The target is H/ACA ribonucleoprotein complex subunit 2 from Digenea, and the starting design is a 92-residue minibinder with no reliably predicted position on it. All structures and binding effects described here are computed, not measured.

Starting design: MRRRRGYEGYSPEYYYLWRIRKAIYRLSKEKYGDDVGNSRALEAFHKLISLLFEAVENPSFVEELIEKLREEFGDEAEEAIELVRKLKEVLQ

Target: MVAHDDQLDVPGSEGTVYSYEQKVQFACPIAHPMASEKLARRLFKLARKARRCKKADSGIKSIVKAIEKKNASGIVLLAGDISPIDTITHIPIICEEHHVPYCYVASKVDLGASTSSVGPLPATFILRDDEYGDLYDKCYSAVDALPLPI

Folding the sequences together gives this model.
């Protein structure tokens, strides 16, 4: 029995401030495509604006329903350091089937901070609103252009 | 069309993990339907994906994953099982 495997597997939980690039190294190996730091900052700003307009949905089942049943257009953000990540690994598949741009951001804490004042979030779905439409359109194009595994 | 861009810079491990997840999701939809509210389909999917990630860390779980795939999907699982065997080869 190895008593401290947990500490070896979660290096970012010690309260130390980590750079975005360090957080990327802590993310799950399958968390691709991963947003660059510059894109992630834009996406967090977008998510905050969308939340204020009540156009950011963070419920996993609600996101899946919006995409699969309602064919909603939007941008999906996923947290690359969520554990266990298996709870969100069906979302990229659904996004690909429905042509919804998606990407990972490095930190569930940062994603949660962008859209709510309560703990970390595994995912959020951002809908377009004219209030932030220019920023949304730029983010949409940037995320849609990210390389994907085949 | 742009979403078909490449497997550049990704490991063979990542490639097979993506294909296996896609195969399991397709099998789950075929067996349990497309209804998002079908919690049994999601539970089966999550259980198999969790075991897949355990097999990445410890390849001795590969045979259990294969057994569970056959238990869940029968003969329809054979394509997914072949992908799992290829993943095992890559992990070694």
């Amino acid at each position: 029995m190895v008593a401290h495997d947990d500490q070896l597997d979660v290096p970012g939980s010690e309260g130390t401030v980590y750079s975005y690039e360090q957080k990327v190294q802590f993310a799950c190996p399958i968390a691709h495509p991963m947003a660059s730091e510059k894109l992630a900052r834009r996406l967090f700003k977008l998510a905050r604006k969308a939340r204020r307009c009540k156009k950011a949905d963070s419920g996993i089942k609600s996101i899946v329903k919006a995409i699969e049943k309602k064919n909603a257009s939007g941008i999906v953000l996923l947290a690359g350091d969520i554990s266990p990540i298996d709870t969100i690994t069906h979302i990229p598949i659904i996004c690909e089937e429905h042509h919804v741009p998606y990407c990972y951001v490095a930190s569930k804490v940062d994603l949660g901070a962008s859209t709510s004042s309560v703990g970390p979030l595994p995912a959020t779905f951002i809908l377009r609103d004219d209030e932030y439409g220019d920023l949304y359109d730029k983010c949409y194009s940037a995320v849609d252009a990210l390389p994907l595994p085949i | 069309m742009r979403r078909r861009r490449g497997y550049e810079g990704y490991s063979p491990e990542y490639y097979y993990l993506w294909r296996i997840r896609k195969a399991i999701y397709r099998l789950s939809k075929e067996k349990y339907g497309d209804d998002v509210g079908n919690s049994r389909a999601l539970e089966a999917f999550h259980k198999l994906i969790s075991l897949l990630f355990e097999a990445v860390e410890n390849p001795s779980f590969v045979e259990e994953l294969i057994e569970k795939l056959r238990e869940e999907f029968g003969d329809e699982a054979e394509e997914a099982i072949e992908l799992v065997r290829k993943l095992k080869e890559v992990l070694q």

## Step 1: R4Q+R5A+Y15F+V36R

Three loop residues and Tyr15, in the binder's first helix, change; none has assignable contacts. For this variant, predicted binding is worse. It too lacks a dependable placement, so contacts cannot explain why. The start remains the working design.

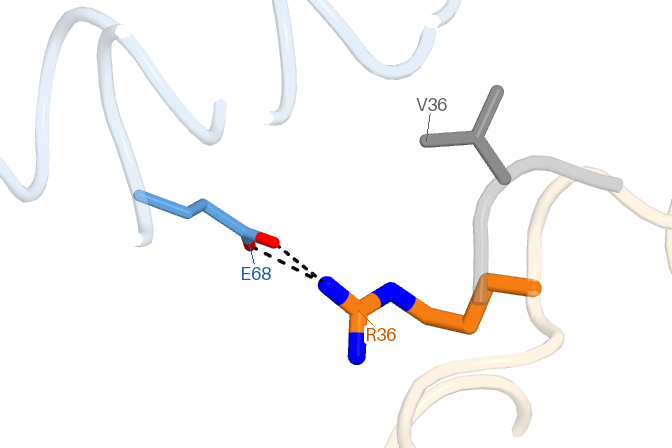
V36R near target Glu68, with the old side chain gray, the new one orange and the target blue. Only one of the repeated predictions is pictured each time, with dashes for its possible hydrogen bonds; the text follows the consensus of the predictions, so the two can differ.

## Step 2: W18K+F53L

Each of the binder's first two helices loses an aromatic residue whose partners are unknown. When these changes are introduced, modelled binding weakens. There is still no trustworthy complex to interpret, and both are dropped.

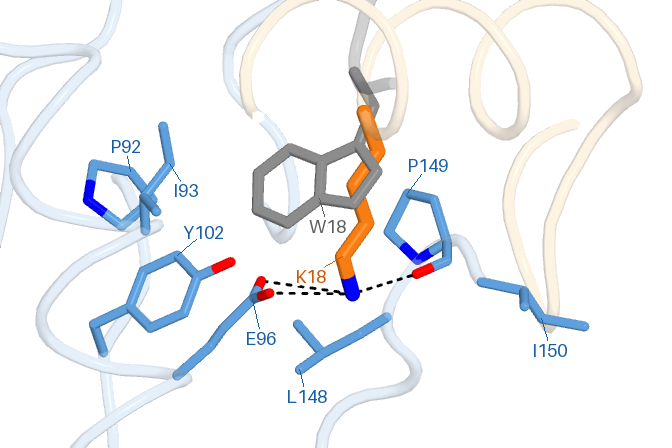
W18K with target Ile93, Glu96 and Pro149.

## Step 3: E8N+Y14D+S39D+H46R

A binder loop loses a charge and three helical positions gain one, all without established contacts. I'd call this a predicted winner, and it becomes the working design.

The binder now settles into place. Its Asp14 hydrogen-bonds to target His32, while its Asp39 and Arg46 form salt bridges with target Lys61 and Asp86, respectively. Binder Asn8 has no steady partner. Complementary charges probably help, though no single change can be credited.

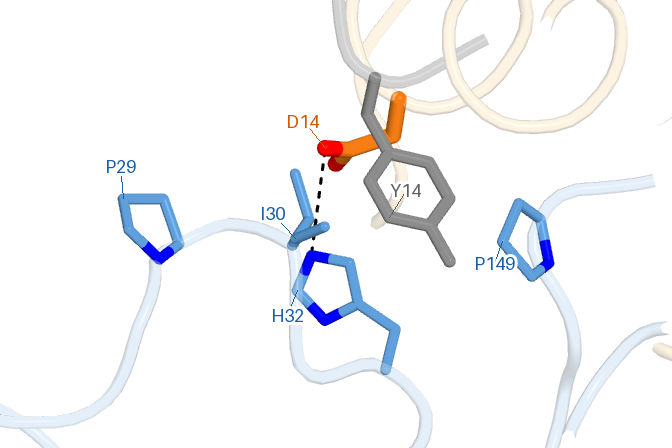
Y14D with target Ile30, His32 and Pro149.

## Step 4: Y25F+V36I

Binder Tyr25 hydrogen-bonds to target Glu68 and rests against His90, Ile93 and Ile94; binder Val36 has no lasting contact. The variant is predicted to bind worse and is set aside.

The phenylalanine keeps the packing without the hydrogen bond, and the isoleucine reaches target Glu68 and Ile94. Binder Asp35 also comes close to that glutamate, so repulsion may contribute.

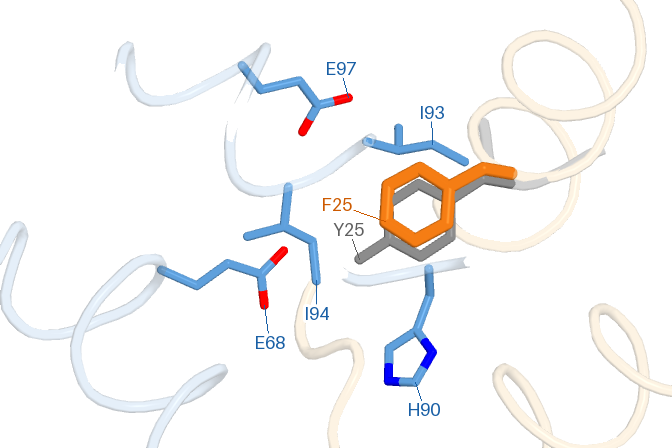
Y25F with target Glu68, His90, Ile93 and Ile94.

## Step 5: R19N+I49V

Binder Arg19, in the first helix, has no steady partner, while Ile49, in the second, touches target Asp86. With both replaced, predicted binding improves greatly, and the pair is kept.

The valine still touches target Asp86. Binder Trp18 and Lys22 now meet target Ile93, and binder Asp34 pairs with target Lys69, although the hydrogen bond to target His32 goes. The gain may come from the binder seating better overall.

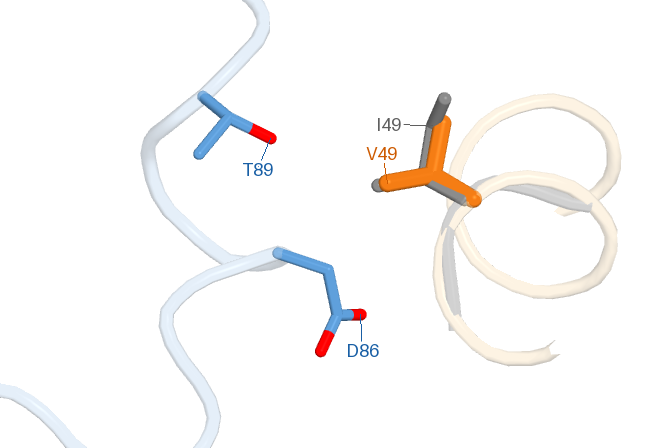
I49V with target Asp86 and Thr89.

## Step 6: W18H

Binder Trp18 lies against target Ile93, Glu96 and Ile150. I'd call W18H a winner for modelled binding, and it carries forward.

The histidine hydrogen-bonds to target Glu96 and touches Pro149. Binder Lys22 gains a salt bridge to the same glutamate, and the bond to target His32 returns, though a bridge to target Glu97 is lost. A smaller, polar ring seems to suit this acidic spot.

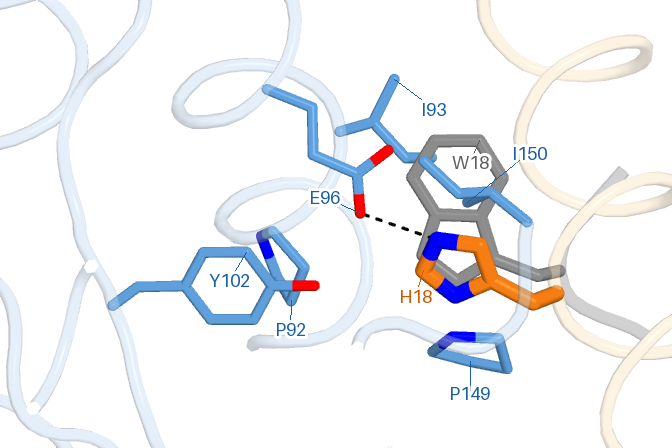
W18H with target Ile93, Glu96, Pro149 and Ile150.

## Step 7: R21V+D34Q+D35Q+R46H

Binder Arg21 and Asp35 only graze the target, whereas binder Asp34 and Arg46 form salt bridges with target Lys69 and Asp86. The computed interface binds worse, so the working design stands.

The valine packs against target Ile30 and Thr89, and the histidine bonds to the backbone of target Asp86, but neither glutamine holds a contact. Both bridges disappear, along with the one to target Lys61, which may outweigh the added packing.

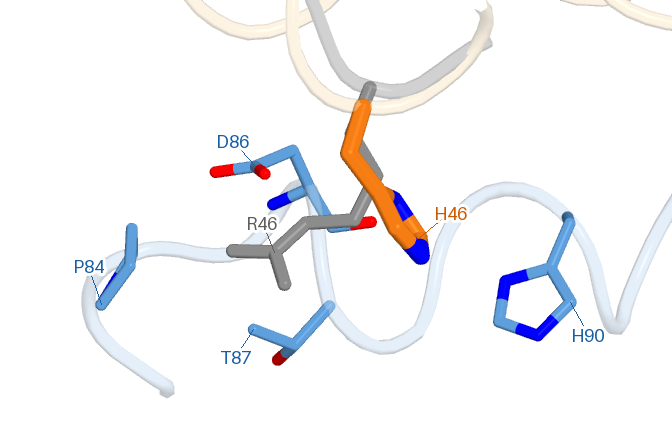
R46H with target Asp86, Thr87 and His90.

## Step 8: D14V+R21M

Binder Asp14 hydrogen-bonds to target His32, and binder Arg21 brushes target Ile30, Thr89 and Ile93. When both changes enter the working design, predicted binding improves, and they stay.

The valine sits against target His32 and Pro149, and the methionine against target Ile30 and Thr89. Binder Leu17 also reaches target Ile30. This largely nonpolar surface plausibly prefers hydrophobic partners to charged ones.

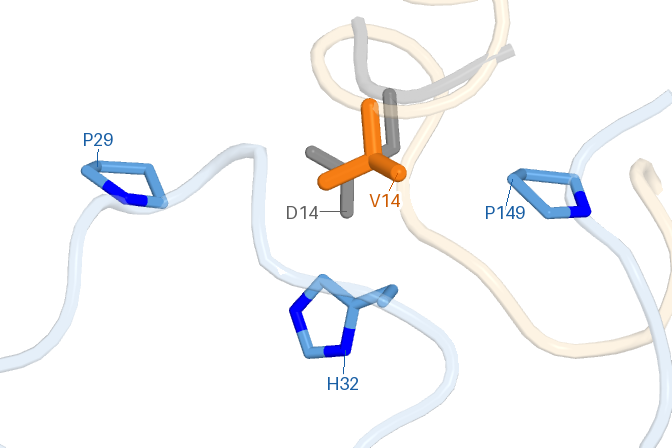
D14V with target Pro29, His32 and Pro149.

## Step 9: M21P+R46Q

Binder Met21 covers target Ile30 and Thr89, and binder Arg46 pairs with target Asp86. I'd call these changes about neutral for predicted binding, and they are not adopted.

Both new residues make only glancing contact, and the hydrogen bond to target Glu68 and the bridge to target Lys61 also go. The contacts do not explain this tolerance, especially as proline usually strains a helix.

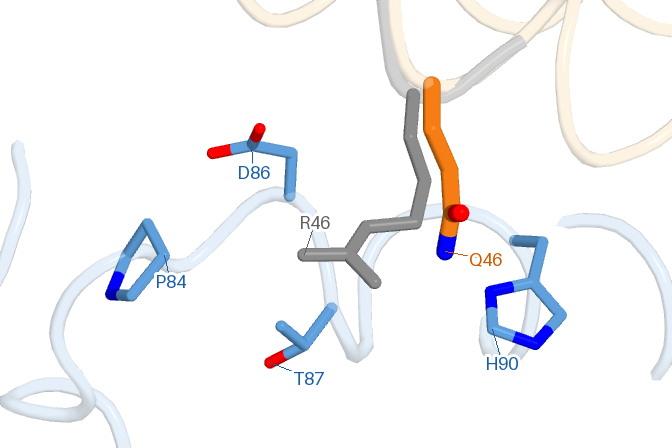
R46Q with target Asp86, Thr87 and His90.

## Step 10: Y10N+D39Q+V49A+S50D

Binder Tyr10, in a loop, nestles against target His32 and Pro147 through Pro149, bonding to the Pro147 backbone. Binder Asp39 pairs with target Lys61, while binder Val49 and Ser50 make little or no contact. This variant is predicted to bind far worse and is discarded.

It no longer docks reliably. Losing the tyrosine's broad contact is a plausible cause, but the four changes cannot be separated.

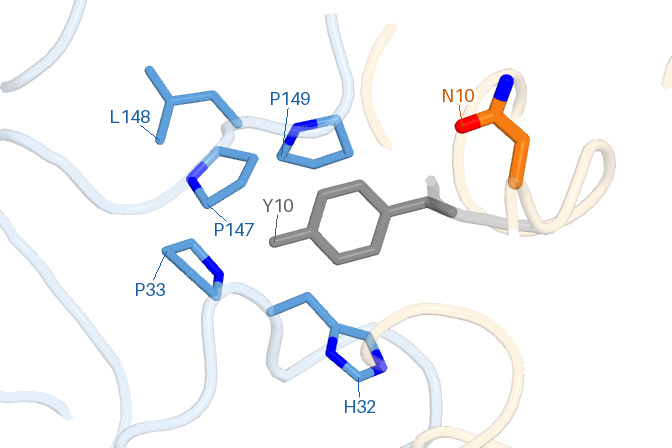
Y10N in an overlay with target His32, Pro147, Leu148 and Pro149.

## Step 11: Y25L+L42F

Binder Tyr25 and Leu42 both touch target His90, and the tyrosine also engages target Glu68, Ile93 and Ile94. Introducing the pair leaves modelled binding essentially unchanged, so neither is kept.

Both replacements meet target His90, and the new leucine retains target Ile93. The tyrosine's hydrogen bond appears dispensable here, so its loss alone may not explain step 4.

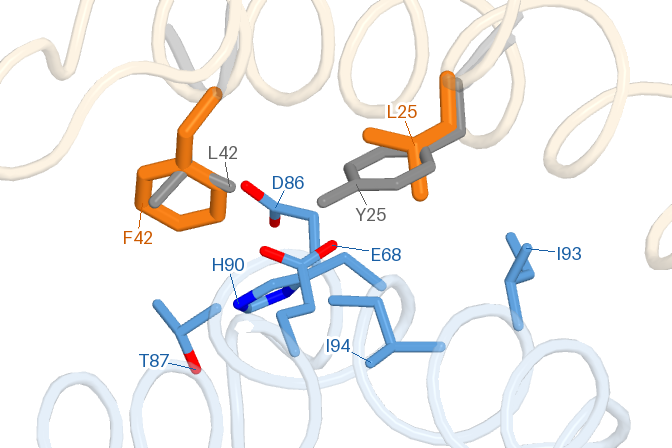
Y25L+L42F with target Glu68, His90 and Ile93.

## Step 12: M21G+K29R+D34E+L42E

Binder Met21 contacts target Ile30 and Thr89, and binder Leu42 contacts target His90. Binder Lys29 and Asp34 bridge to target Glu68 and Lys69. I'd call this set a heavy loser in the predictions, and it is dropped.

No credible placement remains. Glycine removes packing and can loosen a helix, while L42E puts charge at a packing site; either could matter more than the two charge-preserving swaps.

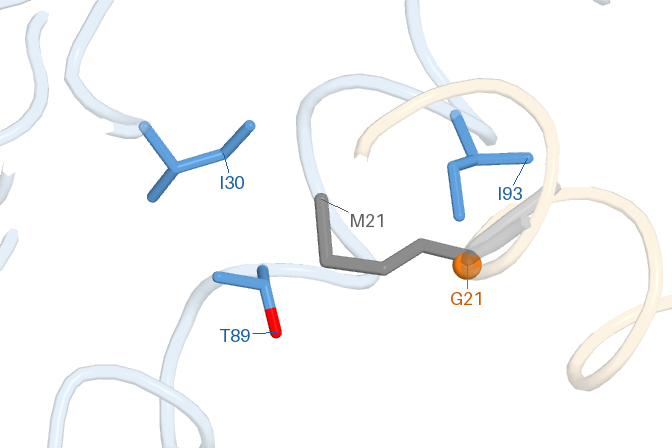
M21G in an overlay with target Ile30, Thr89 and Ile93.

## Step 13: N19I+M21I+D34F+F45Y

Binder Asn19 skims the target's C-terminus, and binder Met21 and Asp34 hold the contacts just described. Binder Phe45, in the second helix, lies across target Thr89, His90 and Ile93. The variant is expected to bind worse and is not retained.

The tyrosine adds hydrogen bonds to target Thr89 and His90 but leaves Ile93. Binder Ile21 keeps only target Ile30, binder Phe34 loses target Lys69, and binder Ile19 hardly engages. The new bonds apparently fail to repay those losses.

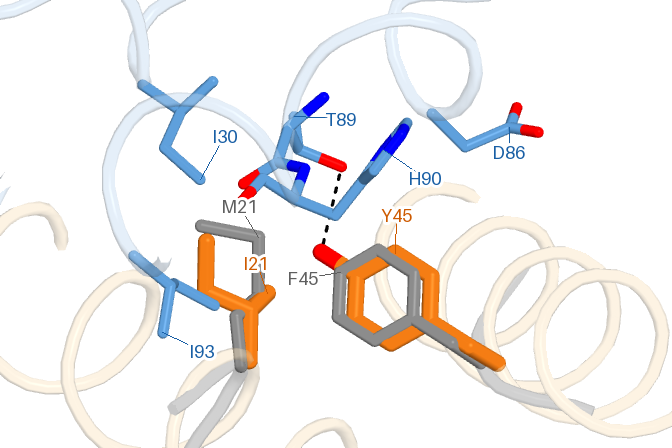
F45Y+M21I with target Ile30, Thr89, His90 and Ile93.

## Step 14: V14K+K22E+F45A+R46E

Binder Val14 and Phe45 supply packing around target His32 and His90, while binder Lys22 and Arg46 pair with target Glu96 and Asp86. With these changes, predicted binding weakens sharply, and the working design stays.

The binder docks differently, with its Lys14 against target Glu96 and Leu148, and its Glu46 against target Pro29. Setting acids opposite acids while removing a large ring probably disfavors the earlier arrangement.

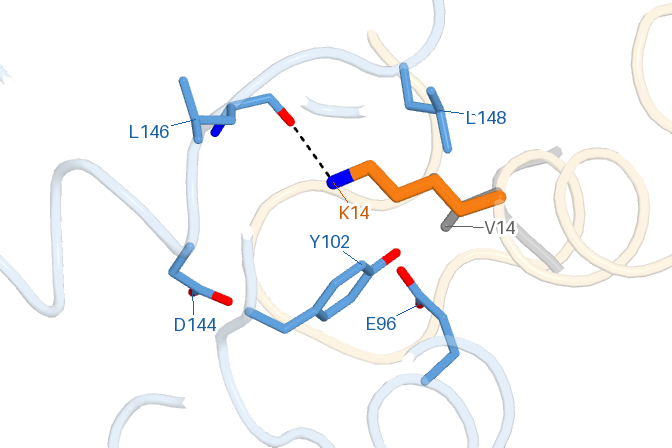
V14K in an overlay with target Glu96, Leu146 and Leu148.

## Step 15: Y15L+F45S

Binder Tyr15 touches target Ile150, and binder Phe45 spans target Thr89, His90 and Ile93. I'd call the pair a loser for predicted binding by a wide margin, and it is left out.

The leucine shifts to target Pro149, and the serine finds no steady partner. Losing the ring is the likelier cause, consistent with steps 13 and 14, though never tested alone.

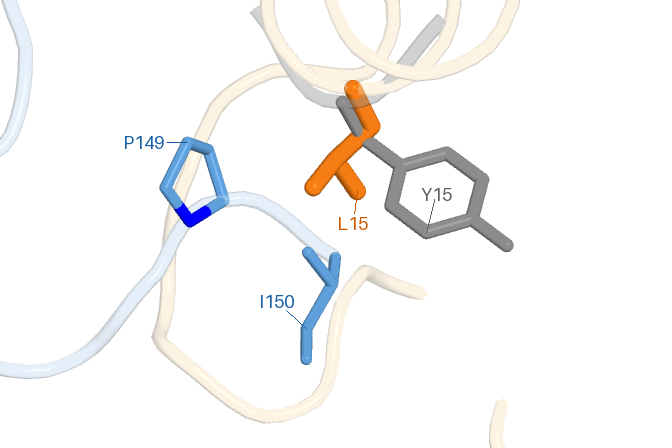
Y15L with target Pro149 and Ile150.

## What the target wants

The best design comes from step 8 and is predicted to bind far better than the start, with a confidently modelled interface. Relative to the start, it carries E8N+Y14V+W18H+R19N+R21M+S39D+H46R+I49V.

Final design: MRRRRGYNGYSPEVYYLHNIMKAIYRLSKEKYGDDVGNDRALEAFRKLVSLLFEAVENPSFVEELIEKLREEFGDEAEEAIELVRKLKEVLQ

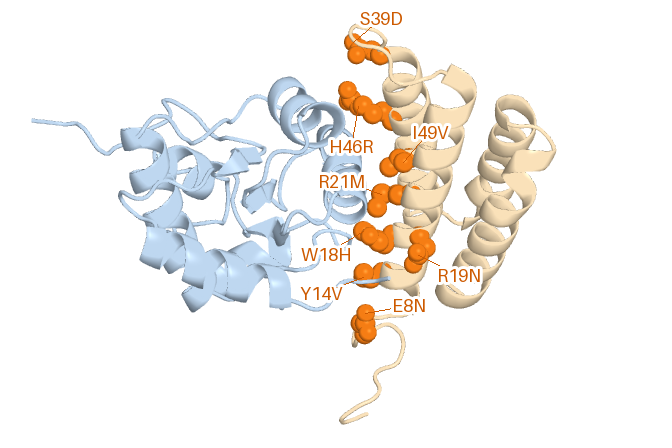
The final complex, with the target pale blue, the binder pale orange and the side chains that differ from the start as orange spheres.

The predictions favor a hydrophobic center, with binder Phe45 and bulky residues at 25 and 42 covering the target helix from Thr89 to Ile94. Beside it, they favor nonpolar side chains at binder 14, 17 and 21, facing target Ile30, His32 and Pro149, and binder Tyr10 against the target's C-terminal loop.

Around this packing, they favor complementary polar groups: binder His18 and Lys22 for target Glu96, and binder Lys29, Asp34, Asp39 and Arg46 for target Glu68, Lys69, Lys61 and Asp86, respectively. Only His18 is tested in isolation, and binder positions 21, 25, 42 and 46 tolerate some paired substitutions.

The combined changes argue against shrinking binder Tyr10 or Phe45, making position 45 polar, removing the charge at 34, or placing acids at 22, 42 and 46.